# Designing a minibinder against a clostridial IrrE-like domain

How can a small protein grip a surface where backbone hydrogen-bonding groups, greasy side chains and charges lie side by side? Covering the greasy parts is usually favorable, but each polar group taken away from water needs a new partner. That was the problem posed by our target, an IrrE N-terminal-like domain-containing protein from Clostridium.

The target sequence: MEILEKIYKIIEEEGIIVEEVKFKYYYMDGIYFKVPGLSPTIGIRKSISNNSKRLVSTLAEELGHHFTSYGDLTAECFVYSEKIQRSKQERIARKWATEFIMPYDKLIKAIKKGCRSIDDLSDYFIVTPAFVLDRFYFLRLERPNLNIEGISYSINQSIYYDKENVHYER

The starting minibinder, 75 residues long: MEWLPLYVIAGGRLFIIYFDPDDDDFRDIFVITFDSDGDETKKRYSSDDDDNPDFRFFRRLINRFRRRYRRQRRR

Backbone model:
Amino acid sequence: MEILEKIYKIIEEEGIIVEEVKFKYYYMDGIYFKVPGLSPTIGIRKSISNNSKRLVSTLAEELGHHFTSYGDLTAECFVYSEKIQRSKQERIARKWATEFIMPYDKLIKAIKKGCRSIDDLSDYFIVTPAFVLDRFYFLRLERPNLNIEGISYSINQSIYYDKENVHYER
Amino acid sequence: MEWLPLYVIAGGRLFIIYFDPDDDDFRDIFVITFDSDGDETKKRYSSDDDDNPDFRFFRRLINRFRRRYRRQRRR
């Protein structure tokens, strides 16, 4: 609720239009699109509007694309490094989104309040478990020797469990 | 210059859809798709592709900007 209100306030301040979009692809909950000189649009799949975790995670990721594309003057930056930027754009946007929702200080506060598992953090921050996994992936890259008592073990267990589920899910 | 680029980021991929904003039917569009390695695929869609689900999706995206673009140009 507080997080979603913050997200919509930023969307309004940035002049972004949010609309429902019909997707052909099952794996897509959101889309970011724009024409230079016009307001950008975030499109969301209608079915996620009633799922707070998917909605927050999706909007944060699309905001990540908005803020991390080199896109306000797209013609200038796309001329000669365009290929490399495009291949990395989703990773950059996800990093932004996970740091925006789950900054380090708030993550530590959640752990001090008793969050110990991926699912605890998913509930606390109102994001999907996959979003939490992405946060720790990027956190580990930035702080490879990070040792938060108790949480490192829970993260390792949850990551291992996810890989087993991926093998059984198609 | 008649064709505008629509930049789309979806499913971890960038699409650039070139369209003529003054073509009421959007009968011809040109799409550049970039994969995760940055390799591009170029494809043109026309009225012969009306049954193609990708073409219908791209036209829906373009139509959302069409009214906004025409209002902005009148001013």

Nothing here was measured at the bench; every structure and outcome was a computed prediction.

At the start, the binder's first strand made backbone hydrogen bonds with target Tyr32 and Lys34, while its helix lay across target Ile31 and Phe33 and reached target Glu19. Each trial mutated the template, meaning the best binder design up to that point.

Trial 1. The mutation I9Y came out ahead in the prediction. In the binder's first strand, Ile9 had bonded to the backbone of target Tyr32 and rested against target His65. Tyrosine kept these contacts and also packed against target Tyr32, Ser69 and Gln89. A larger ring with a polar tip plausibly suited this partly polar surface. Although binder Tyr7 lost touch with target Phe78, this design became the template.

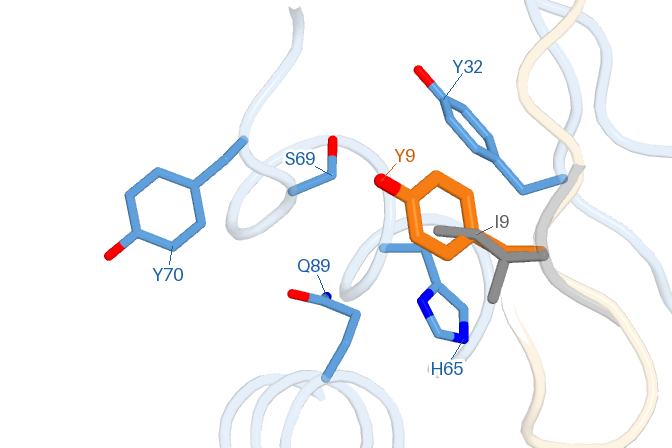
I9Y, with the old side chain in gray, the new one in orange, and target residues including Tyr32, His65, Ser69 and Gln89 in blue. In every panel, a dashed line is a polar contact in that particular model; some don't hold up in repeat predictions, and the text doesn't count them.

Trial 2. With F57I, predicted binding was reduced. Phe57, in the binder's helix, had lain against target Tyr26 and Ile31. Isoleucine met target Lys24 instead, and binder Arg60 lost its hydrogen bond to the backbone of target Lys22. The shorter, branched side chain apparently could not cover the same ground as the ring, so Phe57 stayed.

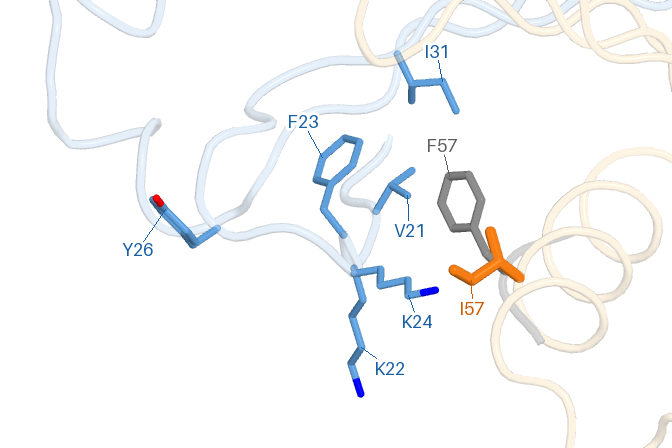
F57I beside target Phe23, Lys24, Tyr26 and Ile31.

Trial 3. Y7N, Y9I, P53F and F57M together came out far behind in the prediction. They replaced binder Tyr7 and Tyr9 in the first strand, Phe57 in the helix, and Pro53, which had only grazed target Tyr25. The binder could not be placed reliably, leaving no new contacts to interpret. Undoing the first trial's gain probably contributed, but the mutations could not be judged separately, and all were discarded.

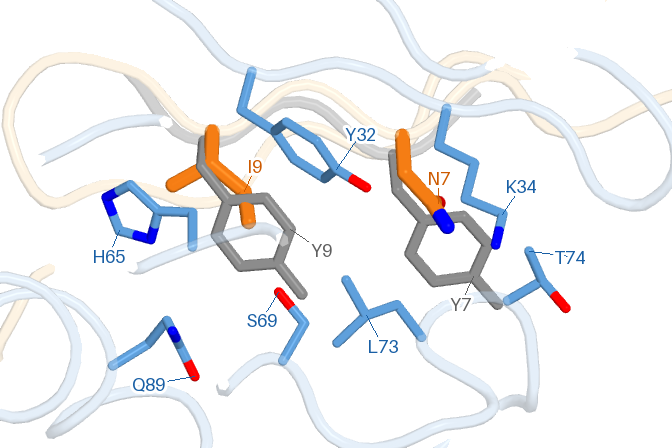
Y9I and Y7N with target Tyr32, Lys34, His65 and Leu73.

Trial 4. R68N left predicted binding essentially unchanged. On the binder's helix, Arg68 had touched target Ile17, formed a salt bridge with target Glu19 and hydrogen-bonded to target Thr41. Asparagine still touched Ile17 and hydrogen-bonded to Glu19, while new bonds linked binder Tyr7 to the backbone of target Gly71 and binder Gln72 to target Ser39. The salt bridge seemed replaceable, but the template kept arginine.

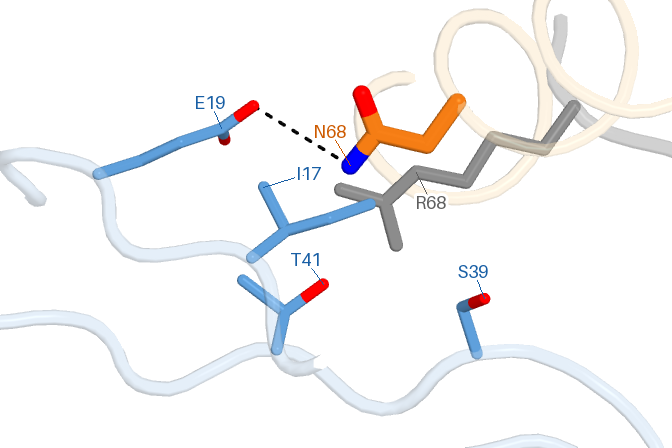
R68N among target Ile17, Glu19, Ser39 and Thr41.

Trial 5. D37F came out level in the prediction. In a binder loop, Asp37 had only brushed target Lys83 and Ser87, and phenylalanine did no more than brush Ser87. A hydrophobic ring presumably earned little with so little to bury itself against, and it was not kept.

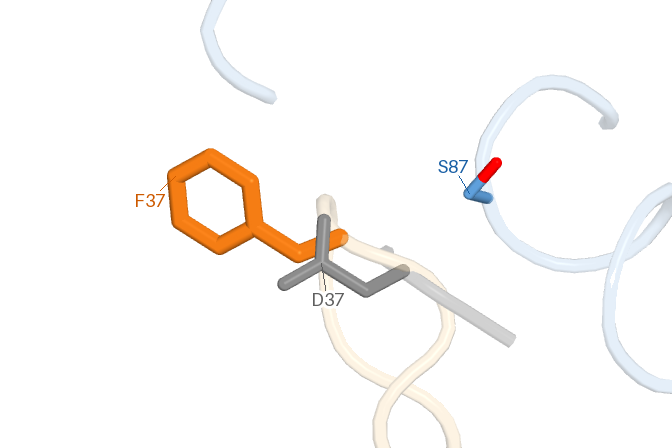
D37F near target Ser87.

Trial 6. L6V was predicted to destabilize the complex. From the binder's first strand, Leu6 had reached target Phe33, Lys34 and Val35. Valine, a carbon shorter, missed Lys34, and binder Phe19 also parted from target Val35. Valine generally suits strands, but leucine's shape seemed to matter more here, and the template retained it.

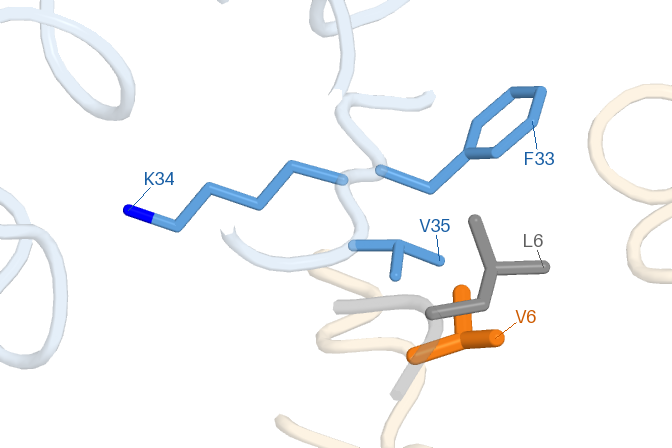
L6V against target Phe33, Lys34 and Val35.

Trial 7. Predicted binding was about the same after Q72A. Gln72, late in the binder's helix, had leaned on target Leu38, whereas alanine made no lasting contact. That peripheral touch appeared to be worth little. The template did not change.

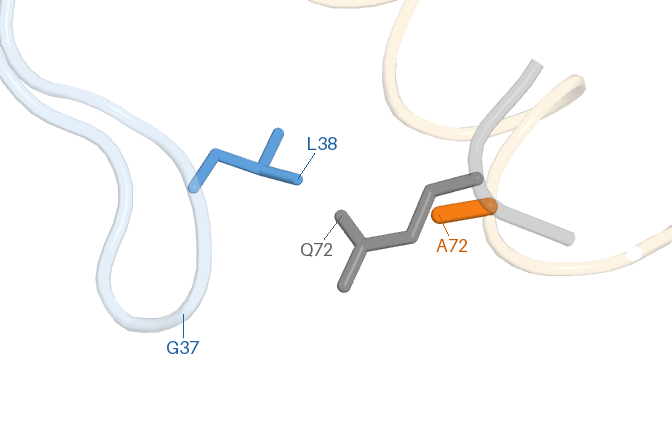
Q72A near target Gly37 and Leu38.

Trial 8. The design with L14N, D54R, F57H and F58T was expected to be a weaker binder. In the binder's second strand, Asn14 exchanged packing against target Arg86 for a hydrogen bond to its backbone. In the helix, His57 lost the hold on target Tyr26 and Ile31, while positions 54 and 58 had no persistent target contact before or after. Binder contacts with target Val35 and Lys22 also thinned. The loss at position 57 was a plausible cause, though not isolated, and the set was dropped.

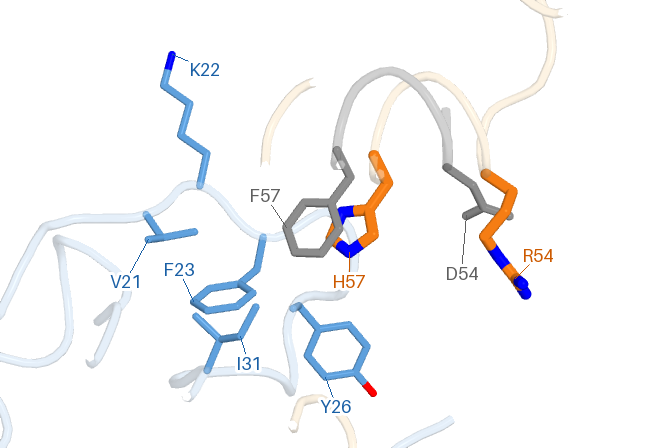
F57H and D54R with target Lys22, Phe23, Tyr26 and Ile31.

Trial 9. R13S with R60Q improved predicted binding. Binder position 13, in the second strand, engaged the target in neither form, and Gln60 in the helix kept arginine's hydrogen bond to the backbone of target Lys22. Binder Val8 even lost contact with target Ile31, so the contacts did not explain the gain. Both mutations entered the template.

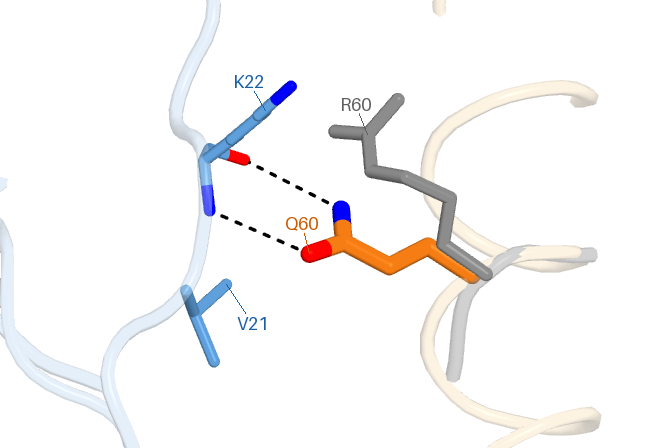
R60Q beside target Val21 and Lys22.

Trial 10. Y7E made no real difference to predicted binding. Binder Glu7 kept the backbone bond to target Lys34 and the contact with target Pro36, and packed against target Lys34 in place of Leu73. Binder Pro5 slipped off target Pro36. Strand pairing uses main-chain atoms, which may explain why such a different side chain was tolerated. The template kept tyrosine.

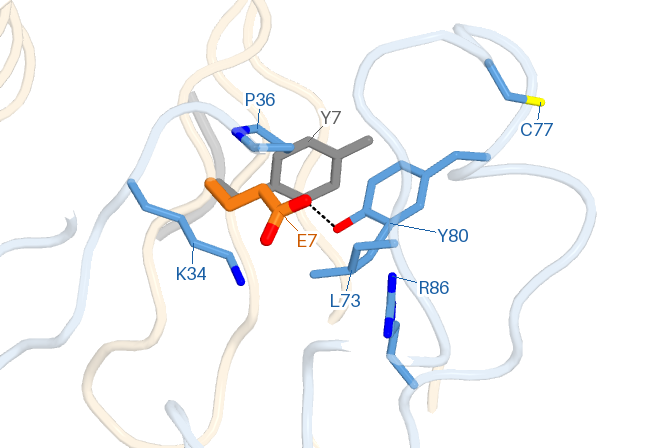
Y7E with target Lys34, Pro36 and Leu73.

Trial 11. The pair I16Q and G38S fell behind in the prediction. Ile16, in the binder's second strand, had skimmed target Arg86, and glutamine lost even that. In its fourth strand, position 38 traded a faint touch on target Ser87 for one on target Lys83. Such marginal contacts hardly explained the result; an effect on the binder's own fold was possible. Neither mutation was kept.

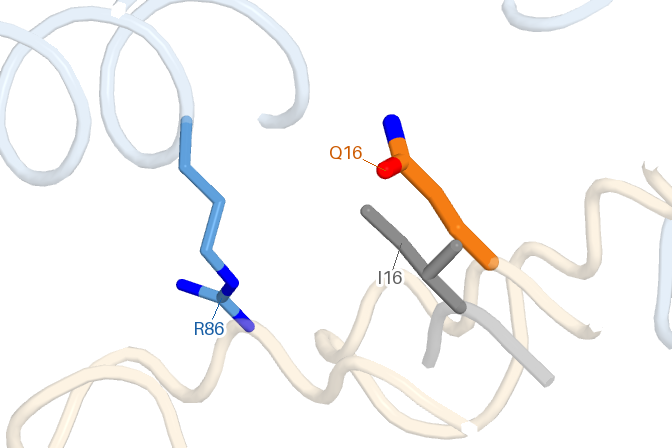
I16Q near target Arg86.

Trial 12. With F19M and Y69F, the prediction was roughly a tie. Binder Met19, in the second strand, only grazed target Val35, and Phe69, in the helix, only grazed target Leu38, where the original residues had packed properly. Binder Phe57 also lost target Ile31. This loosening seemed tolerable, but the template stayed as it was.

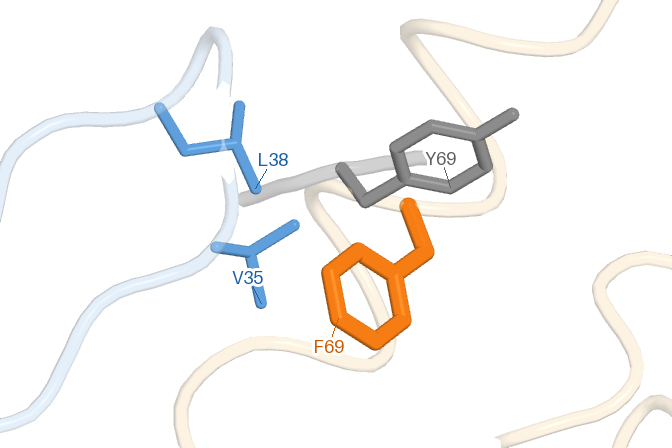
Y69F beside target Val35 and Leu38.

Trial 13. Y7Q, L14F, F57Y and L61M were predicted to destabilize the complex greatly. Binder Gln7 preserved the strand pairing, and Phe14 moved from target Arg86 to target Leu73. In the binder's helix, Tyr57 no longer held target Phe23 and Ile31, Met61 lost target Phe33, and Gln60 lost its bond to target Lys22. New contacts with target Thr74 evidently did not compensate. A poorly seated helix was a reasonable reading, with no single mutation to blame, and none was carried forward.

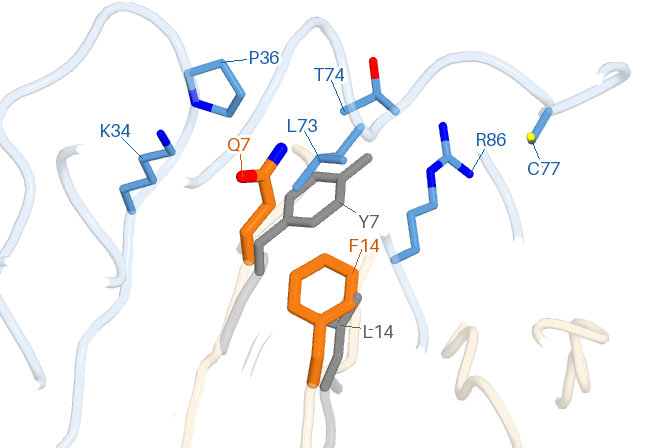
Y7Q and L14F with target Lys34, Pro36, Leu73 and Arg86.

Trial 14. R64I was predicted to stabilize the complex. In the binder's helix, Arg64 had formed a salt bridge with target Glu19, bonded to the backbone of target Glu20 and touched target Phe33. Isoleucine gave up the polar bonds and simply packed against Glu19 and Phe33. Binder Val8 and Leu61 gained target Ile31 and Val21, respectively, although binder Leu4, Pro5 and Tyr7 shed contacts. Exposed salt bridges compete with water, and a compact hydrophobic residue may have seated the helix better. Ile64 joined the template.

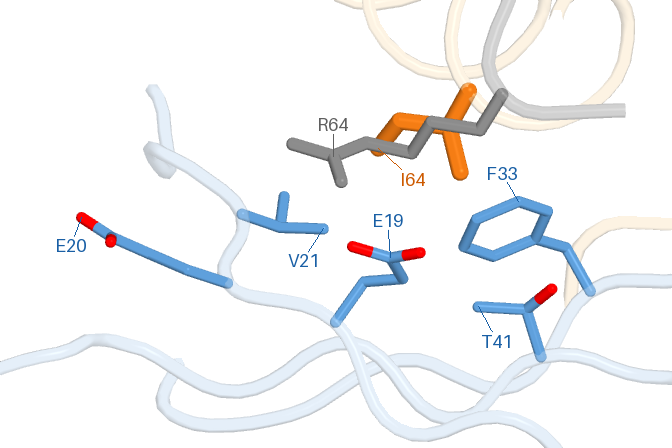
R64I among target Glu19, Glu20, Val21 and Phe33.

Trial 15. Y9A with R68F reduced predicted binding. Binder Ala9 kept the backbone bond and touched target His65, but lost the ring's packing against target Tyr32, Ser69 and Gln89. Binder Phe68 lay against target Ile17 and Ser39, unable to supply arginine's polar bonds to target Glu19, Ser39 and Thr41. Either loss could have mattered, and both mutations were left behind.

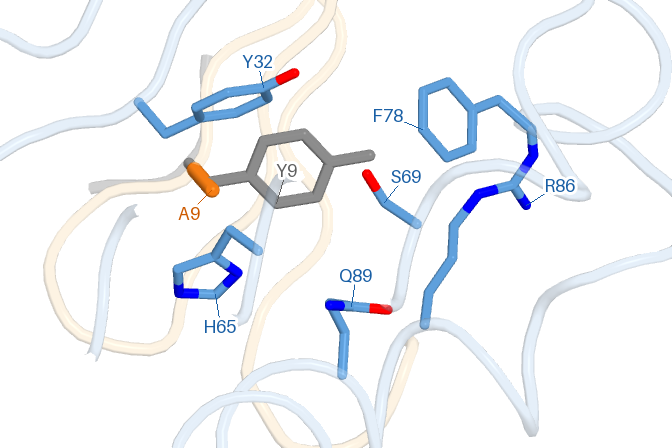
Y9A with target Tyr32, His65, Ser69 and Gln89.

Trial 16. L4V and I64Y gave what was expected to be a much weaker binder. In the first strand, binder Val4 actually made fuller contact with target Val35. Binder Tyr64 left target Glu19 and Phe33 for target Val21 and the backbone of Glu20, while binder Phe57 lost target Val21 and Ile31. The bulky ring may have displaced the helix, though it was not tested alone. The template was retained.

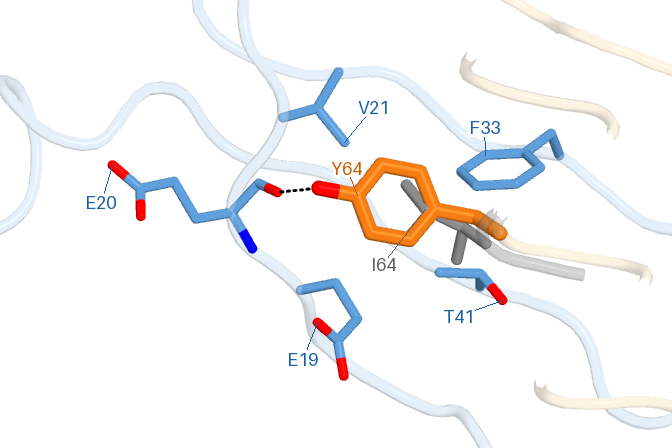
I64Y among target Glu19, Glu20, Val21 and Phe33.

Trial 17. Y7E, L14Y, S36P and R68H together came out ahead in the prediction. Binder Glu7 and Tyr14 kept their predecessors' contacts, and Pro36, in a loop, still only brushed target Ser87. Binder His68 packed against target Ile17 and Glu19, with a hydrogen bond to Glu19 replacing the salt bridge. Elsewhere, binder Leu4, Tyr69 and Gln72 picked up target Val35, Leu38 and Ser39, respectively. A closer overall fit may have helped, but the credit belonged to the group, and all four entered the template.

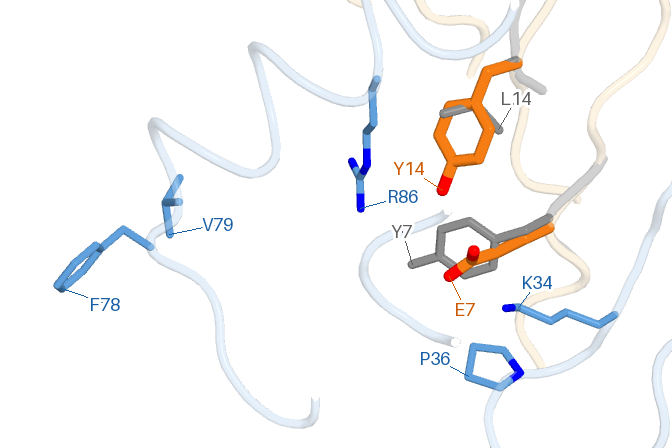
Y7E and L14Y with target Lys34, Pro36 and Arg86.

Trial 18. After L6I and F57G, predicted binding was sharply reduced. Binder Ile6 missed target Lys34, as valine had. Binder Gly57 made a backbone hydrogen bond to target Tyr26 but had no side chain to cover target Val21, Phe23 and Ile31. Glycine also tends to weaken helices, so both packing and fold may have suffered. The pair was rejected.

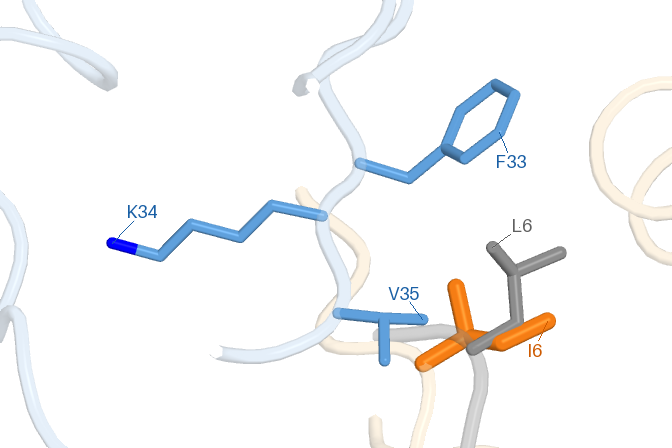
L6I against target Phe33, Lys34 and Val35.

The best design overall was the template from trial 17, carrying Y7E, I9Y, R13S, L14Y, S36P, R60Q, R64I and R68H. It came out far ahead of the start in the prediction, with a confidently modelled interface.

Its sequence: MEWLPLEVYAGGSYFIIYFDPDDDDFRDIFVITFDPDGDETKKRYSSDDDDNPDFRFFRQLINIFRRHYRRQRRR

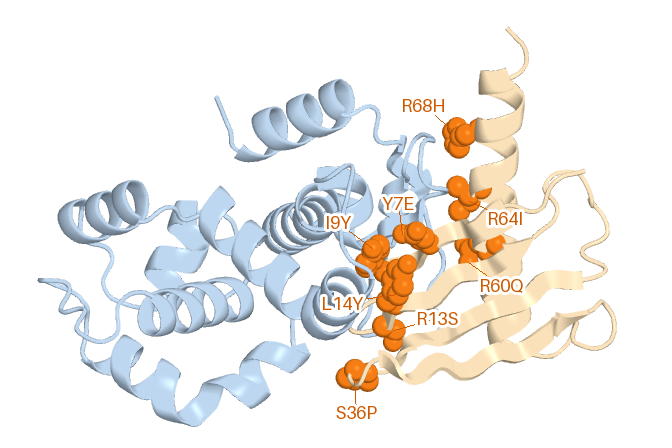
The final complex, with the target in pale blue, the binder in pale orange, and side chains that differ from the start as orange spheres.

So what did this target want from a binder? The predictions favored a strand paired with the backbone of target Tyr32 and Lys34. Along that strand, they preferred leucine at binder position 6, reaching target Phe33 through Val35, and tyrosine at position 9, spreading toward target Ser69 and Gln89. Binder position 7 accepted either tyrosine or glutamate.

They also favored a hydrophobic helix face over target Val21, Phe23, Ile31 and Phe33, with phenylalanine at binder position 57 and compact isoleucine at 64. Binder Leu61 lay between them, though it was never tested alone. At the rim, glutamine at binder position 60 sufficed to bond to the target backbone, and asparagine or histidine at 68 could partner target Glu19, so arginine appeared unnecessary at either place.

The predictions argued most directly against valine at binder position 6 and isoleucine at 57. Every other replacement of Phe57, removal of the ring at 9, and tyrosine at 64 also appeared in designs that fell behind, though always alongside other mutations. Added bulk at binder loop position 37 brought nothing. On this surface, the predictions favored hydrophobic side chains of well-matched shape in the middle and hydrogen-bonding ones at the edge.